The target is the ferric enterobactin transport ATP-binding protein FepC from Paenibacillus sp. UNCCL117, or possibly one domain of it: MALAQQTDILLLDEPTTYLDISYQIEILDLLTDLNRRRGTTIVMVLHDINLSARYADYIFALRKGKLIAQGSPDQVITSELIDTVFGLDCQVIKDPVSHSPFIIPKGRHYVNA

The starting design is a 77-residue minibinder: GNAFIIVIQKGKLDPGTRYPLPAEEVDEDDPDDRRYYLVIMTYNKDTGETEFELVSADDDPEEFEEVYEEYLEWISQ

The predicted pose of the binder on its target:
Amino acid sequence: MALAQQTDILLLDEPTTYLDISYQIEILDLLTDLNRRRGTTIVMVLHDINLSARYADYIFALRKGKLIAQGSPDQVITSELIDTVFGLDCQVIKDPVSHSPFIIPKGRHYVNA
Amino acid sequence: GNAFIIVIQKGKLDPGTRYPLPAEEVDEDDPDDRRYYLVIMTYNKDTGETEFELVSADDDPEEFEEVYEEYLEWISQ
Repeated sequence: MALAQQTDILLLDEPTTYLDISYQIEILDLLTDLNRRRGTTIVMVLHDINLSARYADYIFALRKGKLIAQGSPDQVITSELIDTVFGLDCQVIKDPVSHSPFIIPKGRHYVNA
Repeated sequence: GNAFIIVIQKGKLDPGTRYPLPAEEVDEDDPDDRRYYLVIMTYNKDTGETEFELVSADDDPEEFEEVYEEYLEWISQ
């Protein structure tokens, strides 16, 4: 649901759900264009950690109704926090395209180690 | 499952104005279990930063109700 009032703010609930990856990127790029060109503030719920890190200026990370962390992607998307919030052992690298944090899940099994 | 992320792209806000915005979480394991939040944004012109506060209906129901009424007044204009 999008809300438009006297201030240029857009509130979106999971705008990428049920879309393939190319459409997810197209929508997020469109929202970023609005933010950059018109100064529109975007507030949205996302479940993909790497997309969140790529497109966010600021993040709230929540687990079971509790706020666990907030801040910039660099402050929030750390291996310690991702383990706490998502229960996921991971390595965090710098995304070579966007330069934002990028998580690599470790898991227990690989096809080619 | 029970984790999610609210993502903000900062834009232009009137200095000092509070912008309470609703957010909703639906538990994927129990769709009838919904959690409600308000994200409060204020642009502080003295620091040049947008400040953020999250209010949870479950954790702080009295504050949530007060801020939610502020949101309703805002959208009725």

The binder's first strand lies between two target strands, making backbone hydrogen bonds to I42, M44 and L46 on one side and Y58, F60 and L62 on the other. Its remaining strands cover a largely hydrophobic target surface that includes I9, L11, V43 and F60. All structures and binding outcomes here are computed, not measured. Each mutant is compared with the baseline, the best design so far, and swaps always refer to the binder.

The first mutant is R35→N + S56→Y. R35 grazes target K64 and G65, and S56 grazes G65. It is predicted to bind much more weakly, with no reliable placement on the target. Such light contacts explain little, though tyrosine may be too bulky here.

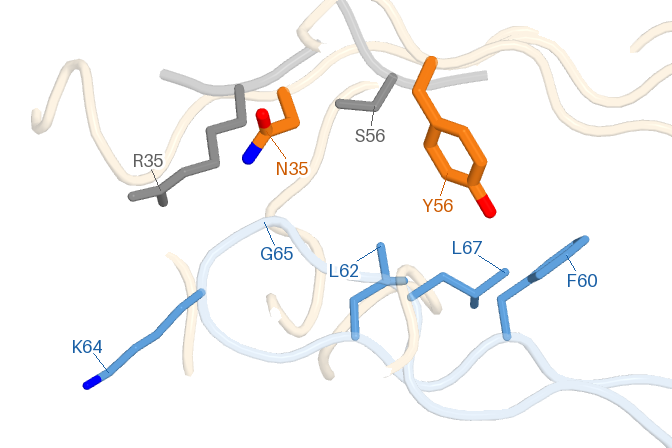
R35→N + S56→Y overlaid on the baseline pose near target L62, K64 and G65, with old side chains gray, new ones orange and target residues blue. Only one of the repeated predictions is pictured each time, with dashes for its possible hydrogen bonds; the description keeps to bonds found in a majority of the models.

In L13→G + L21→E, the first leucine brushes target I9 and T41, while the second rests on I9 and V43. Predicted affinity is far lower, and the pose becomes uncertain. A carboxylate would suit that greasy patch poorly, but glycine could also loosen the loop.

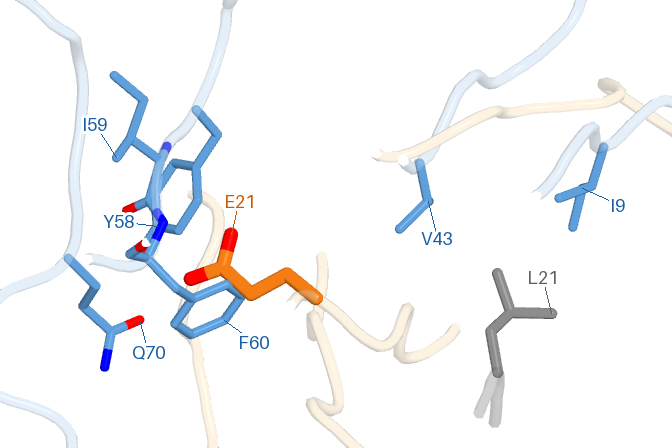
L21→E overlaid on the baseline pose, with target I9, V43 and F60.

Next comes N2→Q + F4→Y + D14→N. N2 lies against target K64, F4 against V45 and L62, and D14 has no lasting contact. The mutant scores below the baseline. Y4 keeps the phenylalanine's contacts, while Q2 holds the backbone bond to K64 but loses the packing, which may account for some of the drop.

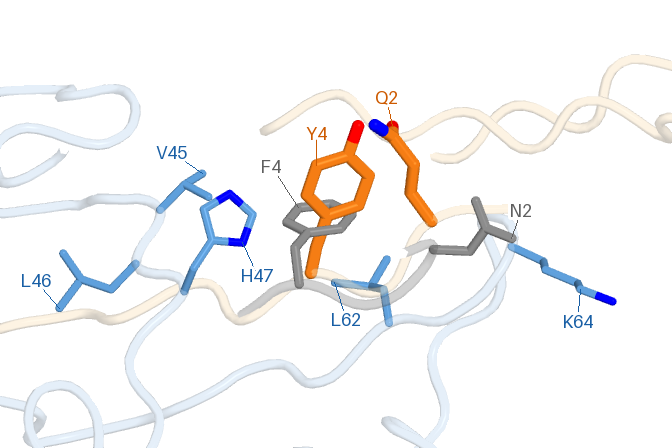
F4→Y and N2→Q, with target V45, L62 and K64.

A3→M + Y19→P replaces an alanine against target V85 and F86 and a tyrosine against I9. This mutant scores far below the baseline and finds no dependable pose. Methionine may crowd the alanine's space, or proline may disrupt the binder's second strand.

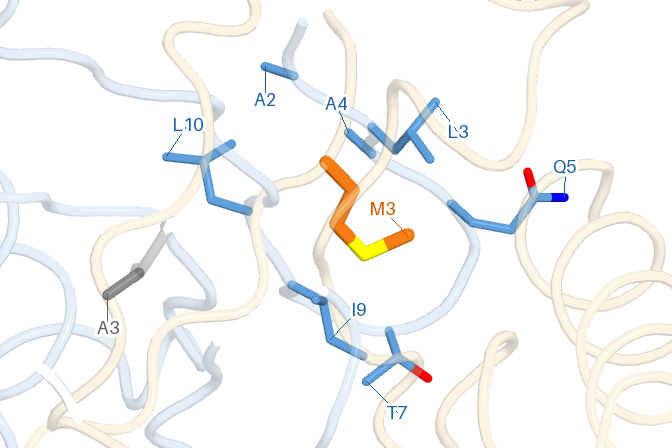
A3→M overlaid on the baseline pose, with target L3, Q5, T7 and I9.

With I6→W + K10→N + I75→Y, the outgoing I6 sits on target F60 and L62, K10 on D57 and Y58, and I75 makes no steady contact. Predicted affinity is lower. W6 reaches further, to target L11, V43 and V45, but its neighbours F4 and I5 lose packing, and N10 gives up Y58. The large indole may push the central strand out of place.

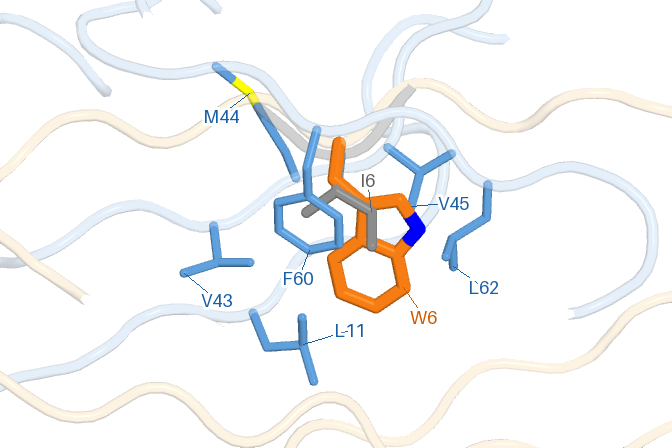
I6→W, with target L11, V43, V45, F60 and L62.

L13→I alone alters the loop residue that brushes target I9 and T41. The mutant is predicted to bind much more weakly, without a trustworthy pose. The contacts do not explain this; since the glycine mutant also fared badly, leucine may help shape the loop.

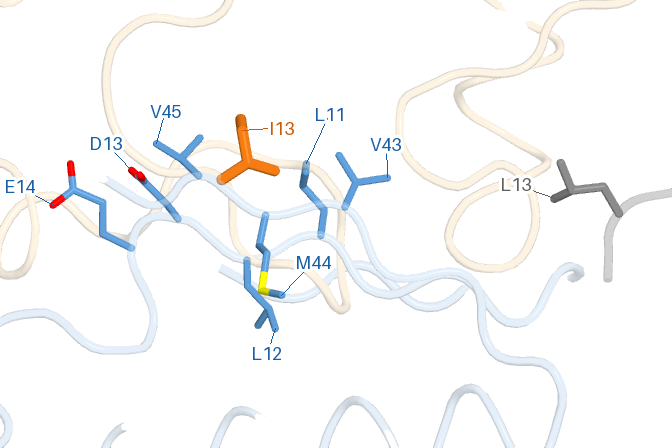
L13→I overlaid on the baseline pose, with target L11, D13 and V43.

F4→I + L21→R + R35→L changes the ring on target V45 and L62, the leucine on I9 and V43, and the arginine near K64. It scores far below the baseline, and its placement is unresolved. A charge at position 21 is again a suspect, though any of these swaps could be responsible.

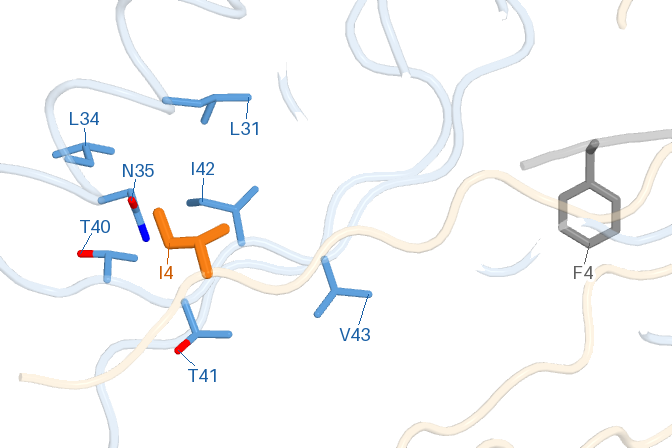
F4→I overlaid on the baseline pose, with target L31, N35 and I42.

A3→F returns to the alanine against target V85 and F86, this time alone. Predicted affinity is much lower, and no convincing complex forms. Together with the methionine mutant, this suggests little room at position 3, even for a hydrophobic group.

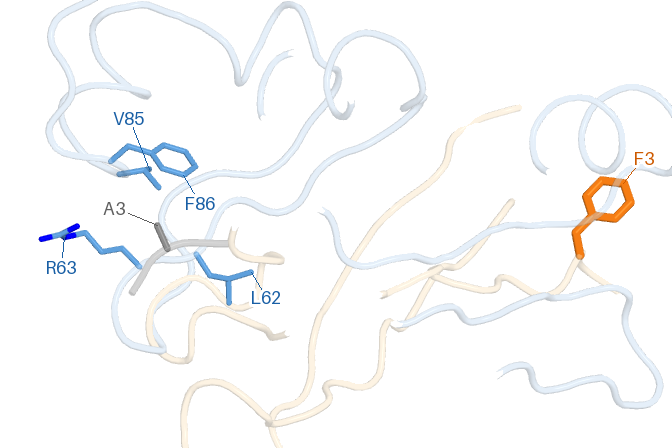
A3→F overlaid on the baseline pose, with target V85 and F86.

K10→P removes a lysine that lies on target D57 and Y58 and bonds through its backbone to N35 and D57. The mutant is predicted to bind more tightly and becomes the baseline. P10 keeps the N35 bond and the packing on D57, but loses Y58 and the D57 bond, and binder Y19 leaves target I9. The benefit probably comes from stiffening the turn after the first strand.

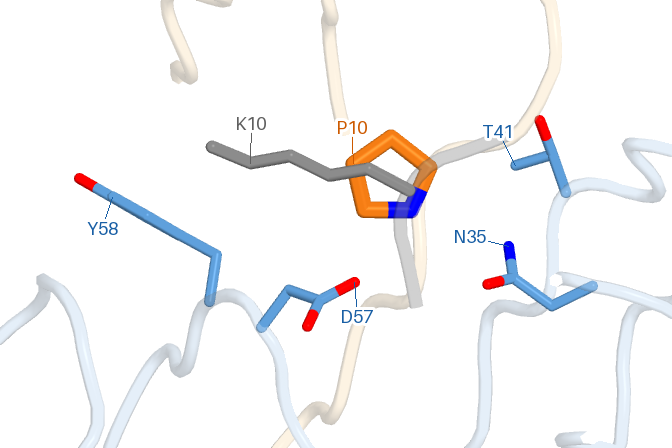
K10→P, with target N35, D57 and Y58.

Further along that loop, K12→R replaces a residue whose backbone pairs with target G39. The mutant scores far below the baseline and has no settled pose. Charge is conserved, and a backbone contact offers no clear explanation.

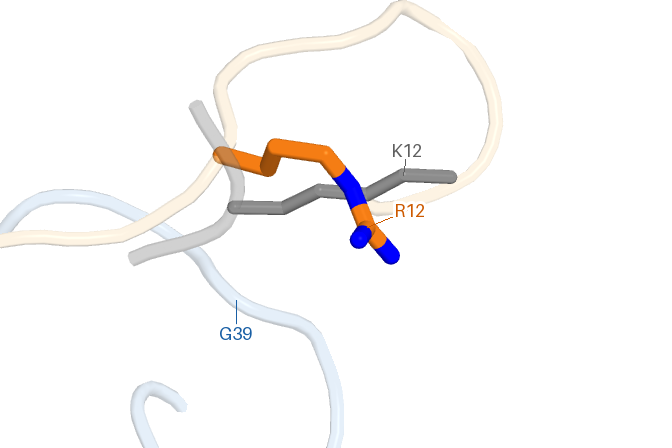
K12→R, with target G39.

In L21→F + S56→L, the leucine now rests on target I9 and L11, and the serine grazes G65. Predicted affinity is far lower, with the binder's position in doubt. Both swaps add bulk, so crowding is plausible. Position 21 may need leucine's shape as well as its hydrophobicity, but it never changes alone.

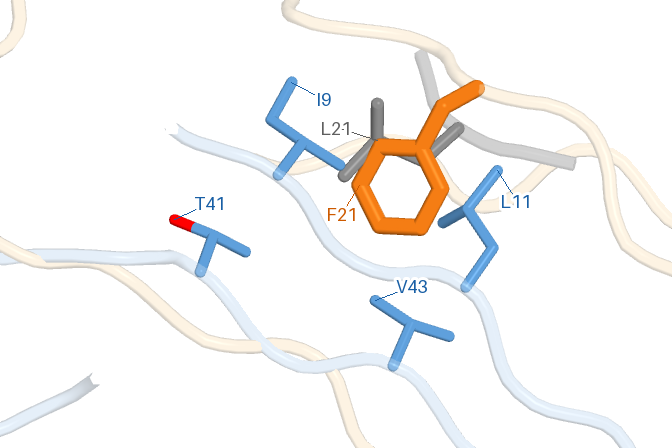
L21→F overlaid on the baseline pose, with target I9, L11 and V43.

I5→Q + Q9→R + Y37→F follows. I5 contacts target I49, S52, I59 and F86; Q9 hydrogen-bonds to T32, N35, I42 and Y55; Y37 lies on L62 and bonds to the G65 backbone. The mutant scores above the baseline, and all three swaps carry forward. Q5 trades F86 for A61 and a hydrogen bond to S52. R9 gives up T32 but forms a salt bridge with D57, despite the nearby positive charge of target R36, and F37 stays on L62 without the hydroxyl's bond. The new polar pairings likely help, though their shares cannot be separated.

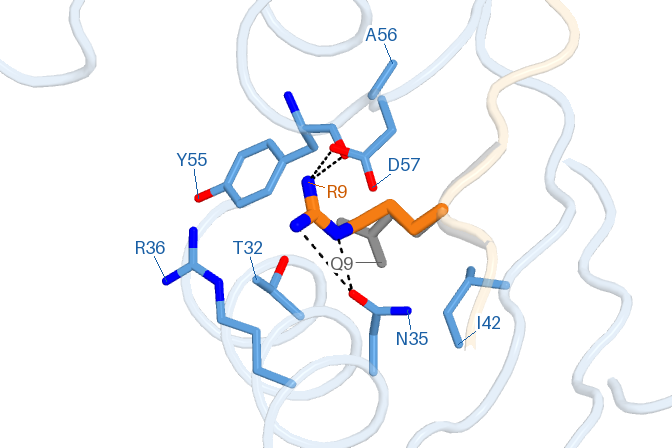
Q9→R, with target T32, N35, R36, Y55 and D57.

A3→S modifies the alanine that now touches only target F86. Predicted affinity is about the same, so alanine stays. Serine keeps that contact, consistent with size mattering more than polarity here.

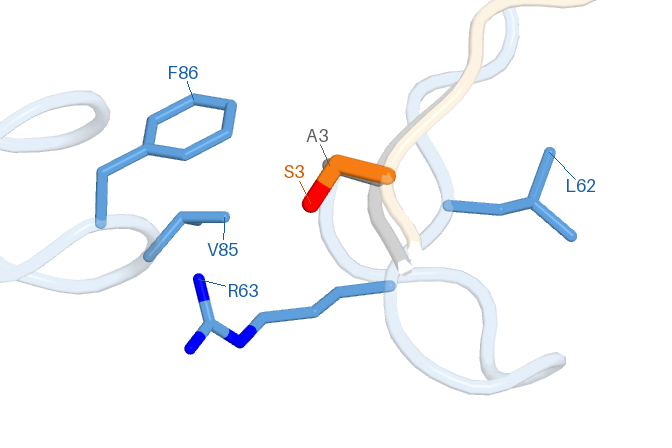
A3→S, with target V85 and F86.

E25→L + V26→P changes two second-strand residues: E25 skims target H47, and V26 has no lasting contact. This mutant is predicted to bind more tightly and is the new baseline. L25 settles on target V45 and L62, P26 grazes E14, and binder R34 gains a salt bridge to target D13, while binder F4 and L54 leave L62. Leucine plausibly covers this hydrophobic patch better, and proline may help position it.

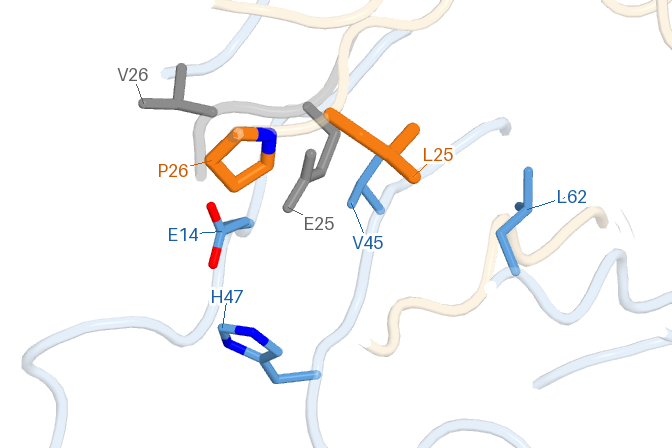
E25→L + V26→P, with target E14, V45, H47 and L62.

R34→F + F37→M replaces the arginine paired with target D13 and the ring on L62 and G65. Predicted affinity is much lower. F34 finds no steady partner, M37 retains the ring's contacts, and binder L25 slips off target V45. Losing the salt bridge is the likeliest cause, though methionine may contribute.

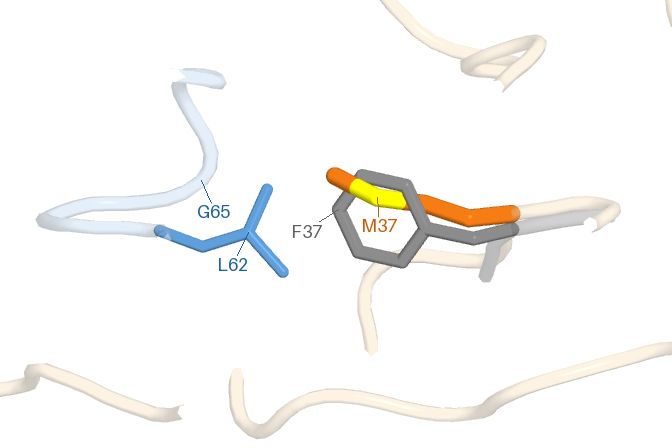
F37→M, with target L62 and G65.

E24→L + F37→L changes that same ring and a glutamate close to the like charge of target D13. The mutant scores below the baseline. L24 only skims D13 and V45, L37 scarcely reaches L62, and binder I8 loses target Y58. Any relief of repulsion seems outweighed by poorer packing.

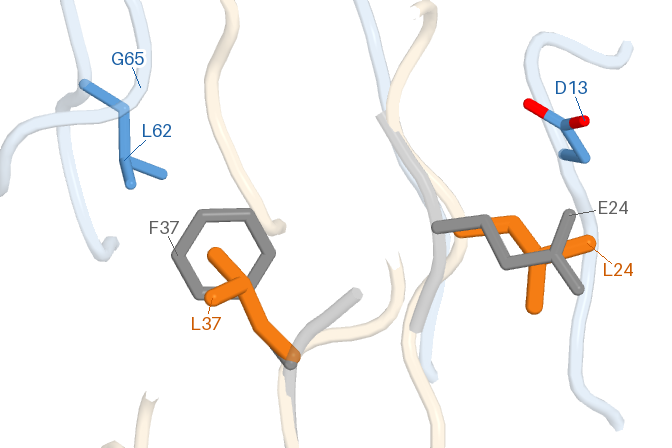
E24→L + F37→L, with target D13, L62 and G65.

R9→H + F37→L pairs the same ring swap with replacement of the arginine that engages target N35, Y55 and D57. It is predicted to bind much more weakly. H9 has a hydrogen bond to D57 in place of the salt bridge, L37 keeps L62 but not G65, and binder D59 loses its bridge to target K66. The steeper fall than in the previous mutant suggests that arginine matters, though position 24 differs too.

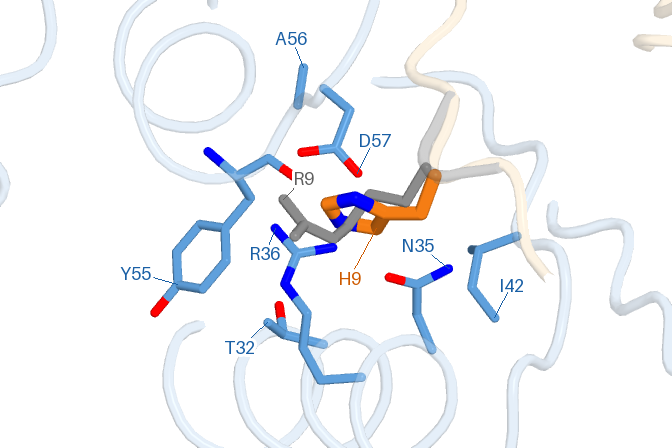
R9→H, with target N35, Y55 and D57.

F4→Y + W74→Y exchanges the ring now lying on target V45 and H47 and the tryptophan on I9. Predicted affinity is higher, and both swaps are kept. The tyrosines preserve those contacts, and binder A3 gains a backbone hydrogen bond to target H47, perhaps through a small shift of the strand. Y4 also appeared in an earlier, lower-scoring mutant, so its value may depend on context, or Y74 may supply the gain.

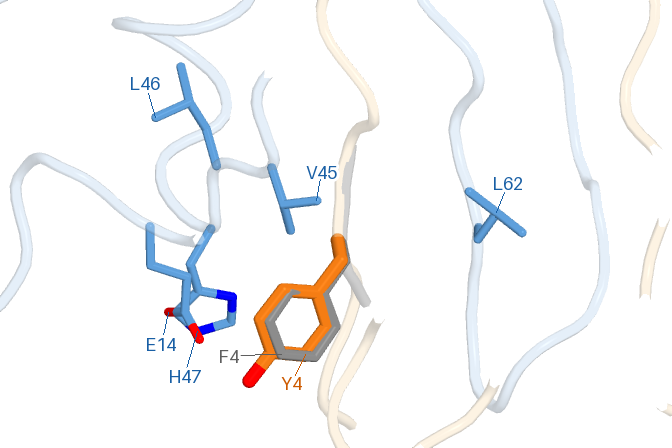
F4→Y, with target V45, H47 and L62.

That mutant is the best overall, with a confidently modelled interface, and it scores far above the start. It carries F4→Y + I5→Q + Q9→R + K10→P + E25→L + V26→P + Y37→F + W74→Y.

Its sequence is: GNAYQIVIRPGKLDPGTRYPLPAELPDEDDPDDRRYFLVIMTYNKDTGETEFELVSADDDPEEFEEVYEEYLEYISQ

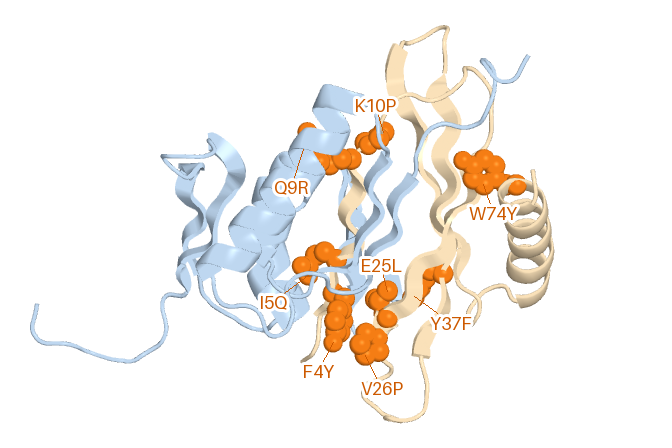
The final complex, with the target pale blue, the binder pale orange and side chains that differ from the start as orange spheres.

For this target, the predictions favor a binder strand at positions 4–9 that pairs its backbone with both flanking target strands. Along it, they favor a small residue at 3, an aromatic at 4, and compact hydrophobes at 6–8 against target M44, L46, Y58 and F60. The best design's polar side chains here have specific partners: Q5 with target S52, and R9 with N35 and D57. Proline suits the turn at 10.

Around this strand, the preferred arrangement has leucine at 21 over target I9 and L11, leucine at 25 over V45 and L62 followed by proline, arginine at 34 beside D13, and an aromatic at 37 on L62. Binder F52 and L54, never varied, cover target F60. Much of this evidence comes from combined swaps, but the predictions argue against bulk at 3, 6 or 56, charge or a ring at 21, losing the arginines at 9 and 34, and even conservative changes to K12 and L13.